The target is an acyl dehydratase from Bacillales, possibly a single domain of the full protein; enzymes of this kind remove water from acyl-chain intermediates. Its sequence is: MLDTSAIGTKTEWTTVEVEKGSIKAFADALGDDNPLYCDEEYAREKGYPSIVAPPTFPATFHLPKPGLDLELSRTLHGEQEFVYERPIVAGDILHCISELVDVYERDGKRKMTFYVLETRGEDSNGSLVYTGRTTIIYR

The surface of interest is a mixed one. A short helical stretch, R44, E45 and K46, runs into a loop of G47, Y48 and P49. Beside it lie the loop residues E85, R86 and V89, and then D123, S127 and L128, with V129 on a strand. Charged groups of both signs therefore sit close to nonpolar patches. The binder is a nanobody, a single antibody domain whose three variable loops (CDR1, CDR2 and CDR3) usually do most of the binding. Residues are numbered sequentially along each chain as shown, not by an antibody scheme.

No laboratory measurement stands behind anything below: structures and outcomes alike were computed. Whether any of these designs really binds is unknown.

The starting nanobody, which served as the first template, was: EVQLVESGGGLVQAGGSLRLSCVASGITISDHILAWYRQPPGNERDWVATIIKQFTYYADSVKGRFTVSRDNAKNTLYLQMNSLEPEDTATYYCWDKNSEIWGQGTLVTVSS

The model could not place this starting nanobody on the target with confidence, so the contacts of its side chains were unknown.

The first design carried Y57L, in CDR2, exchanging an aromatic ring with a hydroxyl for a smaller, branched aliphatic chain. It was expected to reduce affinity, and the template was kept. Neither the old tyrosine nor the new leucine had a reliable position against the target, so the contacts do not explain the result.

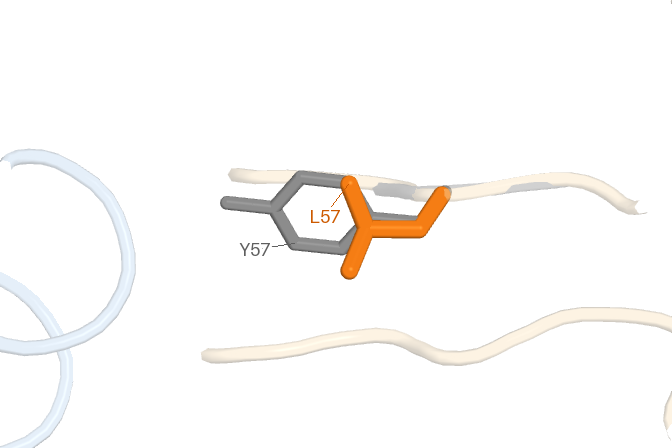
Y57L, with the old side chain in gray, the new one in orange and target residues in blue; the old binder is laid onto the new pose, and no target residue is close enough to be drawn. Throughout, dashed lines are the polar contacts of just the one model drawn; the description keeps to bonds found in a majority of the models.

The next substitution was F55G, also in CDR2, which removed a whole aromatic side chain and left only backbone. The calculation disfavored it, and F55 stayed. Losing a large nonpolar surface could plausibly cost binding here, but with no dependable placement before or after, that remains a guess.

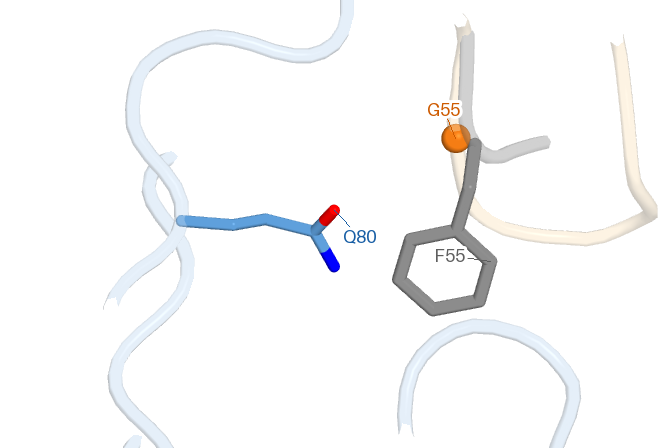
F55G, with the old binder laid onto the new pose and target residue Q80 drawn.

Position 57 was then revisited with Y57I, which put a beta-branched aliphatic side chain in place of the tyrosine ring. This design scored below the template and was not carried forward. Again the model offered no trustworthy contacts for either residue, though isoleucine, like leucine, lacks an aromatic ring.

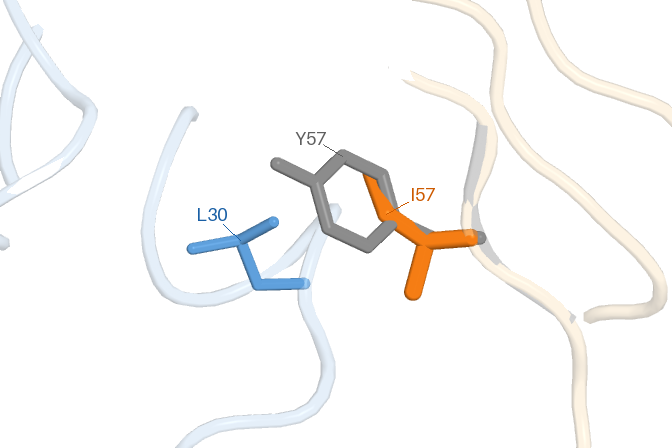
Y57I, with the old binder laid onto the new pose and target residue L30 drawn.

Two substitutions came together in the following design: K53N in CDR2, which removed a positive charge, and K97D in CDR3, which reversed one. The pair was expected to reduce affinity, so both lysines remained. The effect cannot be divided between them, and no reliable contact was available at either position to suggest a cause.

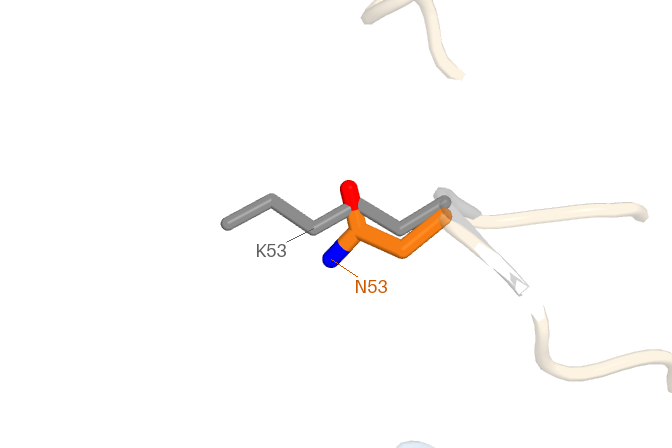
K53N, from the design that also carried K97D, with the old binder laid onto the new pose and no target residue close enough to be drawn.

K53R was a gentler change at the same CDR2 position, keeping the positive charge but on a longer, bulkier head group. It too was disfavored by the calculation, and K53 was retained. Since charge was preserved, charge alone cannot account for the drop, and the uncertain placement offers no further explanation.

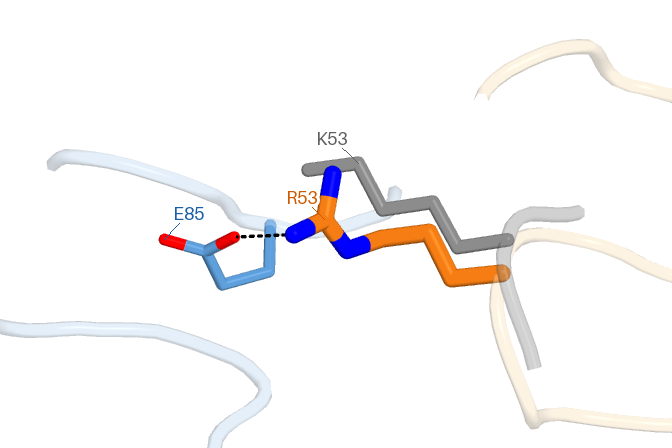
K53R, with target residue E85 drawn.

I52A, again in CDR2, trimmed a branched nonpolar side chain down to a single methyl group. The design scored below its template, which stayed unchanged. Reduced nonpolar bulk is a possible reason, but neither side chain had a dependable partner on the target.

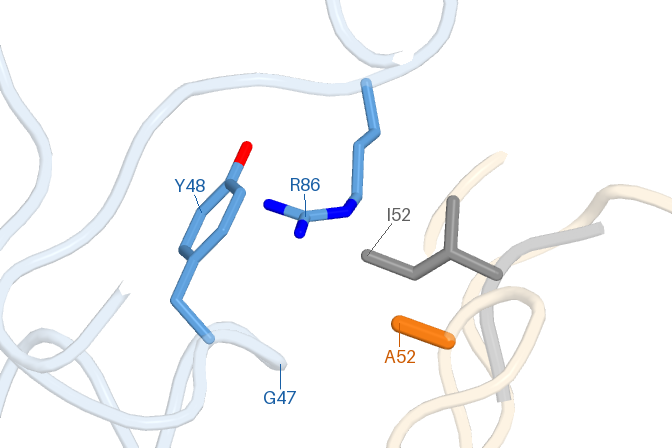
I52A, with target residues G47, Y48 and R86 drawn.

Another paired design joined Y57M in CDR2, a flexible thioether chain for an aromatic ring, with W95Y in CDR3, a smaller aromatic for a larger one. Together they were expected to reduce affinity, and neither was adopted. The contacts were unresolved at both positions, and the loss cannot be assigned to one change.

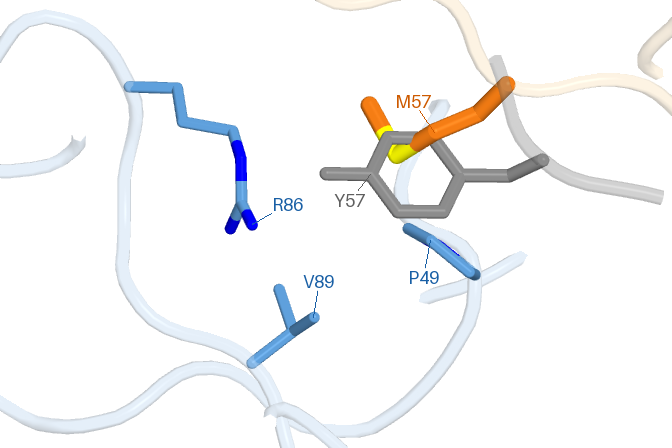
Y57M, from the design that also carried W95Y, with target residues P49, R86 and V89 drawn.

Y57W kept an aromatic residue at position 57 but enlarged it, replacing tyrosine's single ring with the double ring of tryptophan. The calculation favored it by a large margin, and W57 entered the template. The tyrosine had no reliable contacts to compare with; the tryptophan was placed against the target's P49, R86 and V89. Its broad aromatic face probably suits this group, covering proline and valine while lying next to a positively charged arginine. The aliphatic replacements tried earlier lacked that aromatic surface.

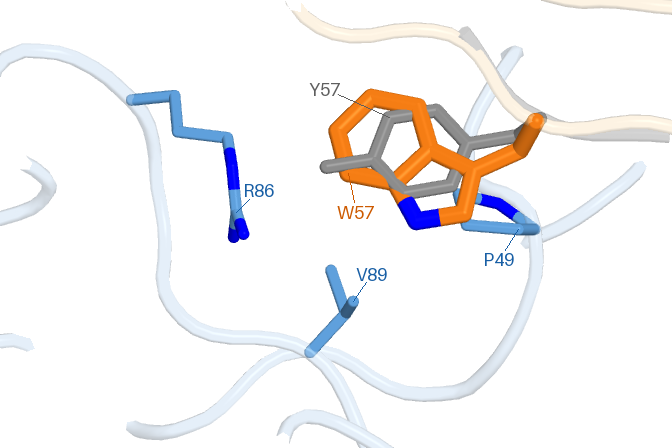
Y57W, with target residues P49, R86 and V89 drawn.

On the template with W57, K97Q in CDR3 replaced a charged side chain with a neutral one that can still form hydrogen bonds. It was expected to enhance affinity, and Q97 was carried forward. K97 had rested against the target's K46 and Y48, whereas Q97 formed a hydrogen bond to the backbone of K46. Removing one of two neighboring positive charges is a likely part of the benefit. Elsewhere in the binder, F55 now met E85 and W57 also reached Y48.

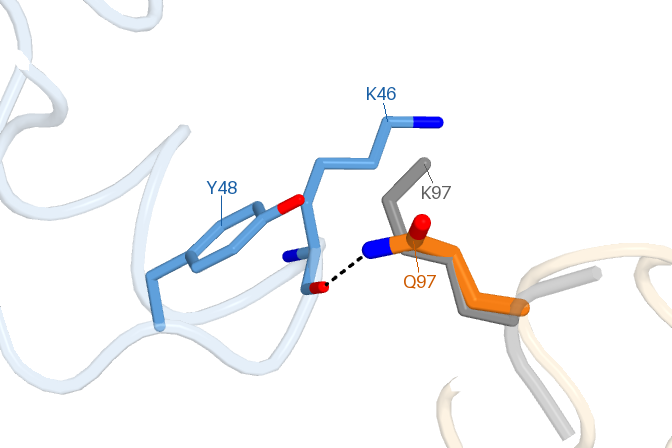
K97Q, with target residues K46 and Y48 drawn.

The next design combined I33L in CDR1, which merely rearranged an aliphatic side chain, with F55W in CDR2, which enlarged an aromatic one. The pair scored above the template, and both L33 and W55 were kept. I33 had made only marginal contact with Y48; L33 lay against both G47 and Y48. F55 had covered E85, R86, S127 and V129; W55 covered these and L128 as well, and hydrogen-bonded to D123. The larger aromatic surface, with a ring nitrogen able to hydrogen-bond, may have helped, but the gain belongs to the pair.

Other contacts shifted too. K53 gained a hydrogen bond to the backbone of E85 while losing its packing there, Q54 hydrogen-bonded to S127, and E100 formed a salt bridge with K46. In exchange, W47 lost its contact with G47, and W57 its contact with Y48.

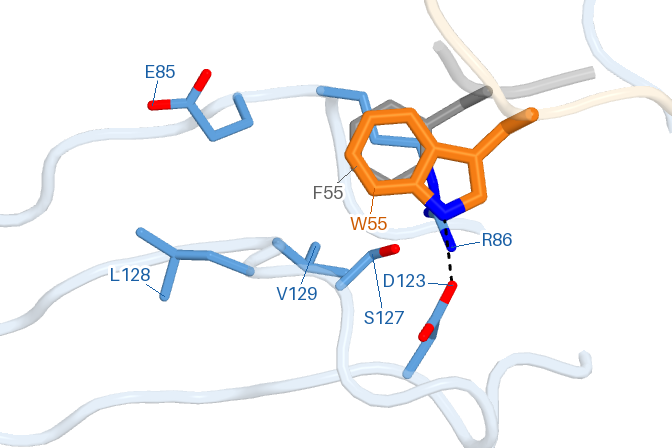
F55W, from the design that also carried I33L, with target residues E85, R86, D123, S127, L128 and V129 drawn.

Q54G, beside W55 in CDR2, deleted a polar side chain. It scored level with the template, which was left as it was. The hydrogen bond from Q54 to S127 disappeared and G54 touched nothing steadily, while W57 regained contact with Y48. The lost hydrogen bond was probably worth little, or was offset by that small rearrangement.

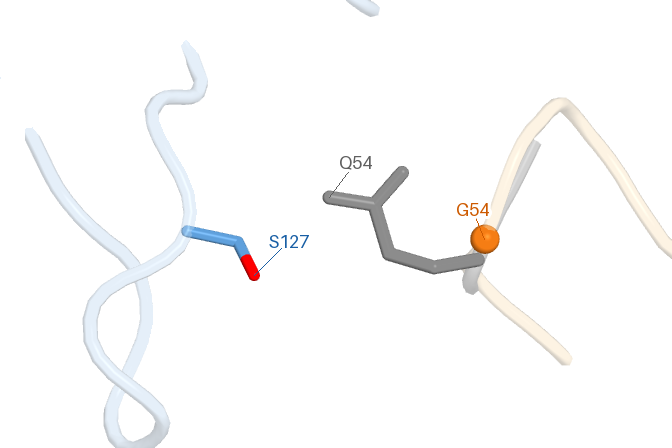
Q54G, with target residue S127 drawn.

Then came K53F in CDR2, a charged chain exchanged for an aromatic one, together with W95H in CDR3, a large aromatic for a smaller, more polar ring. The calculation disfavored this pair strongly, so K53 and W95 stayed. In the template, K53 hydrogen-bonded to the backbone of E85 and formed a salt bridge with its side chain, while W95 lay against K46. Neither replacement held a stable contact, and the whole binder was placed differently. Phenylalanine cannot replace lysine's charge opposite E85, but W95H may be equally to blame.

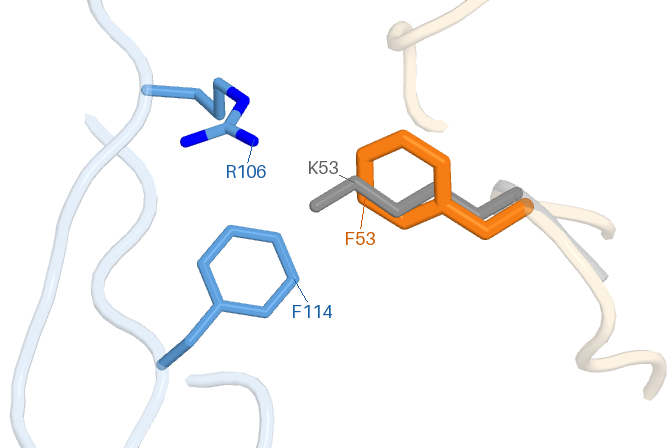
K53F, from the design that also carried W95H, with the old binder laid onto the new pose and target residues R106 and F114 drawn.

E100Q, in CDR3, neutralized an acidic side chain while nearly preserving its size. Its predicted affinity was about the same as the template's, and E100 was retained. E100 had formed a salt bridge with the target's K46; Q100 had only a fleeting contact with that lysine. The salt bridge therefore seems to contribute little in this model, perhaps because charged groups at a surface are already well served by water.

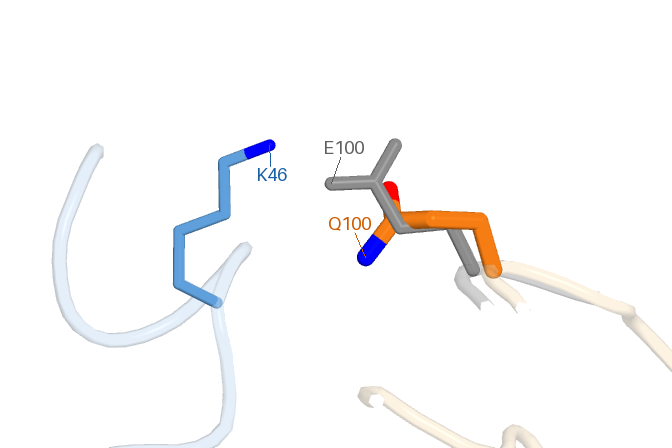
E100Q, with target residue K46 drawn.

Position 54 was tested again with Q54F, this time putting a large nonpolar ring where the polar glutamine had been. The calculation found essentially no change, and Q54 remained. The hydrogen bond to S127 gave way to simple contact between F54 and the same serine, while T50 lost its contact with G47 and I52 its contact with R86. Any benefit from the added ring was probably balanced by those losses.

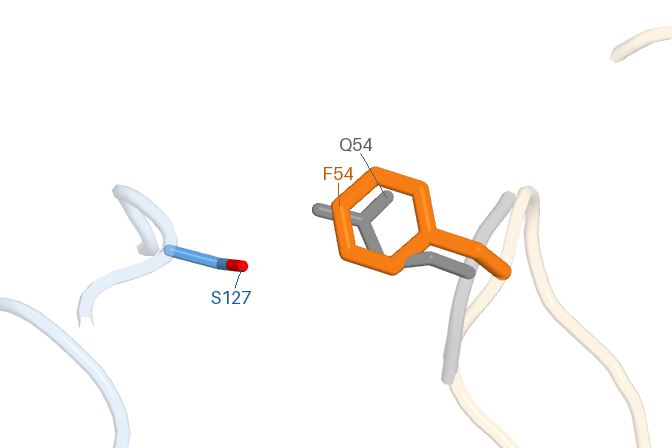
Q54F, with target residue S127 drawn.

I52S replaced a nonpolar CDR2 side chain with a small, polar one. It was expected to reduce affinity greatly, and I52 was kept. In the template, I52 lay against the target's R86; with S52 the model no longer found a dependable placement for the binder. Serine offers much less nonpolar surface, which probably weakened the support this position gives to the interface.

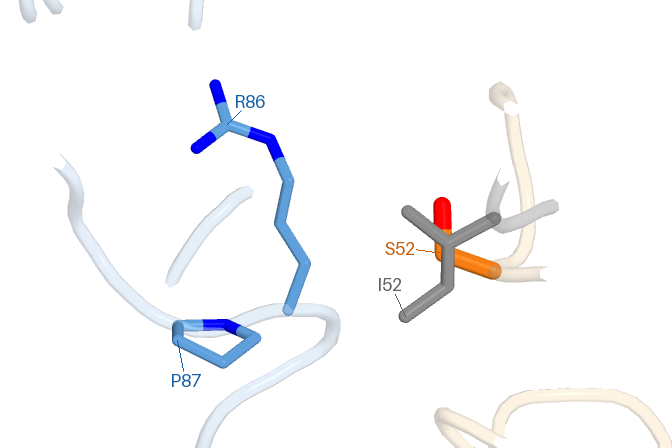
I52S, with target residues R86 and P87 drawn.

A further pair joined L33I in CDR1, returning to the original isoleucine, with W55V in CDR2, replacing a large aromatic with a small aliphatic side chain. This design scored far below the template, and L33 and W55 both stayed. Before the change, L33 met G47 and Y48, while W55 covered E85, R86, S127, L128 and V129 and hydrogen-bonded to D123. Afterwards no reliable placement remained. Valine can supply neither the aromatic surface nor the side-chain hydrogen bond, a likely cause, though the pairing prevents a firm assignment.

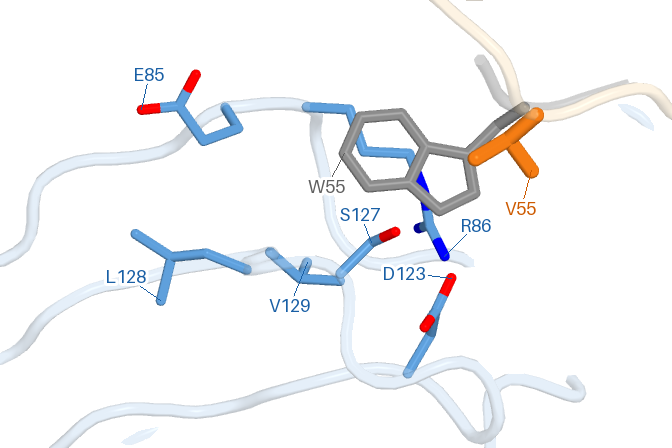
W55V, from the design that also carried L33I, laid onto the earlier design's pose with target residues E85, R86, D123, S127, L128 and V129 drawn.

With I52F, an aromatic ring took the place of the branched aliphatic chain at position 52. The result was on a par with the template, which was not altered. F52 still lay against R86, as I52 had, and Y37 in the binder's framework additionally touched R44. Both side chains are sizeable and nonpolar, which may be what matters most here.

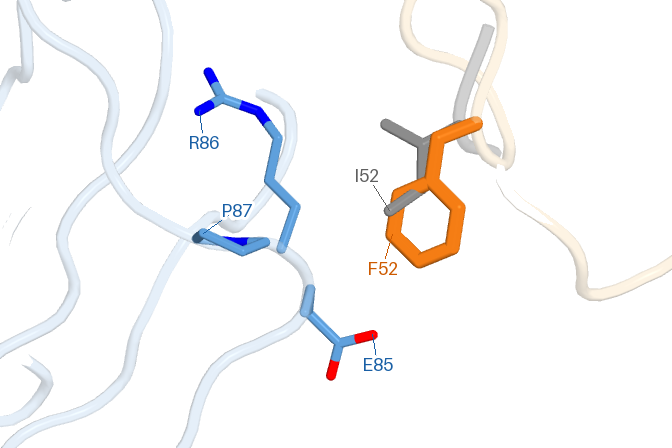
I52F, with target residues E85, R86 and P87 drawn.

L33W, in CDR1, exchanged a medium-sized aliphatic side chain for a much larger aromatic one. It was expected to reduce affinity, and L33 was retained. L33 had rested against G47 and Y48; W33 touched Y48 and P87 instead. W95 gained contact with G47, but T50 lost its contact there and E100 its salt bridge with K46. The extra bulk probably disturbed the neighboring contacts more than it added.

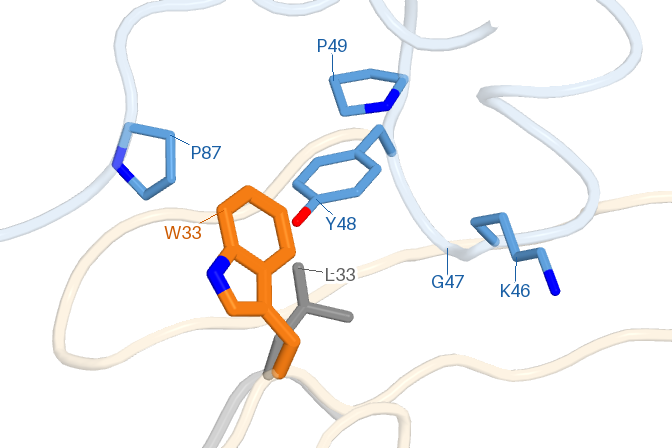
L33W, with target residues K46, G47, Y48, P49 and P87 drawn.

The best design overall was therefore the template carrying L33, W55, W57 and Q97: EVQLVESGGGLVQAGGSLRLSCVASGITISDHLLAWYRQPPGNERDWVATIIKQWTWYADSVKGRFTVSRDNAKNTLYLQMNSLEPEDTATYYCWDQNSEIWGQGTLVTVSS

It scored far above the starting nanobody, and its predicted placement was confident. Besides the contacts already described, Y37 hydrogen-bonded to the backbone of R44, E45 and G47 and lay against E45. W47 covered R44 and P49, T50 hydrogen-bonded to the backbone of G47, and Q97 also hydrogen-bonded to Y48.

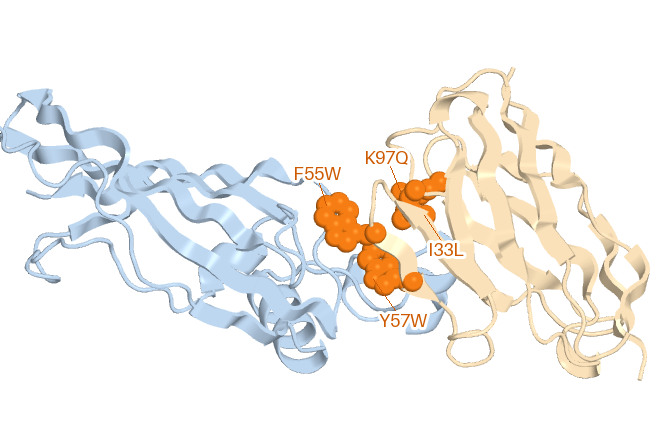
The whole final complex, with the target in pale blue, the binder in pale orange and the side chains that differ from the start shown as orange spheres.

For this target, the predictions favored an interface centered on CDR2. Position 57 had the clearest preference: tryptophan, against P49, R86 and V89, rather than tyrosine or an aliphatic chain. Position 55 appeared to want a large aromatic, ideally tryptophan, over E85, R86 and the S127 to V129 stretch; glycine was disfavored, while the evidence on tryptophan and valine came from paired changes. Position 52 called for a sizeable nonpolar side chain near R86, with isoleucine and phenylalanine equivalent and alanine and serine worse. Lysine was the safest choice at position 53, facing E85, since even arginine was disfavored, although the asparagine and phenylalanine results were confounded by partner changes.

Around that center, leucine was preferred to tryptophan at position 33, near G47 and Y48; its advantage over isoleucine was never isolated. At position 97, a neutral, hydrogen-bonding glutamine was favored over a lysine facing K46. W95 is best left alone until it is varied by itself, and Y37, W47 and T50 made contacts but were never tested. Positions 54 and 100 tolerated the changes tried, so they are reasonable places to adjust other properties. The main things to avoid are shrinking the nonpolar side chains of CDR2, crowding position 33, and placing a positive charge beside K46.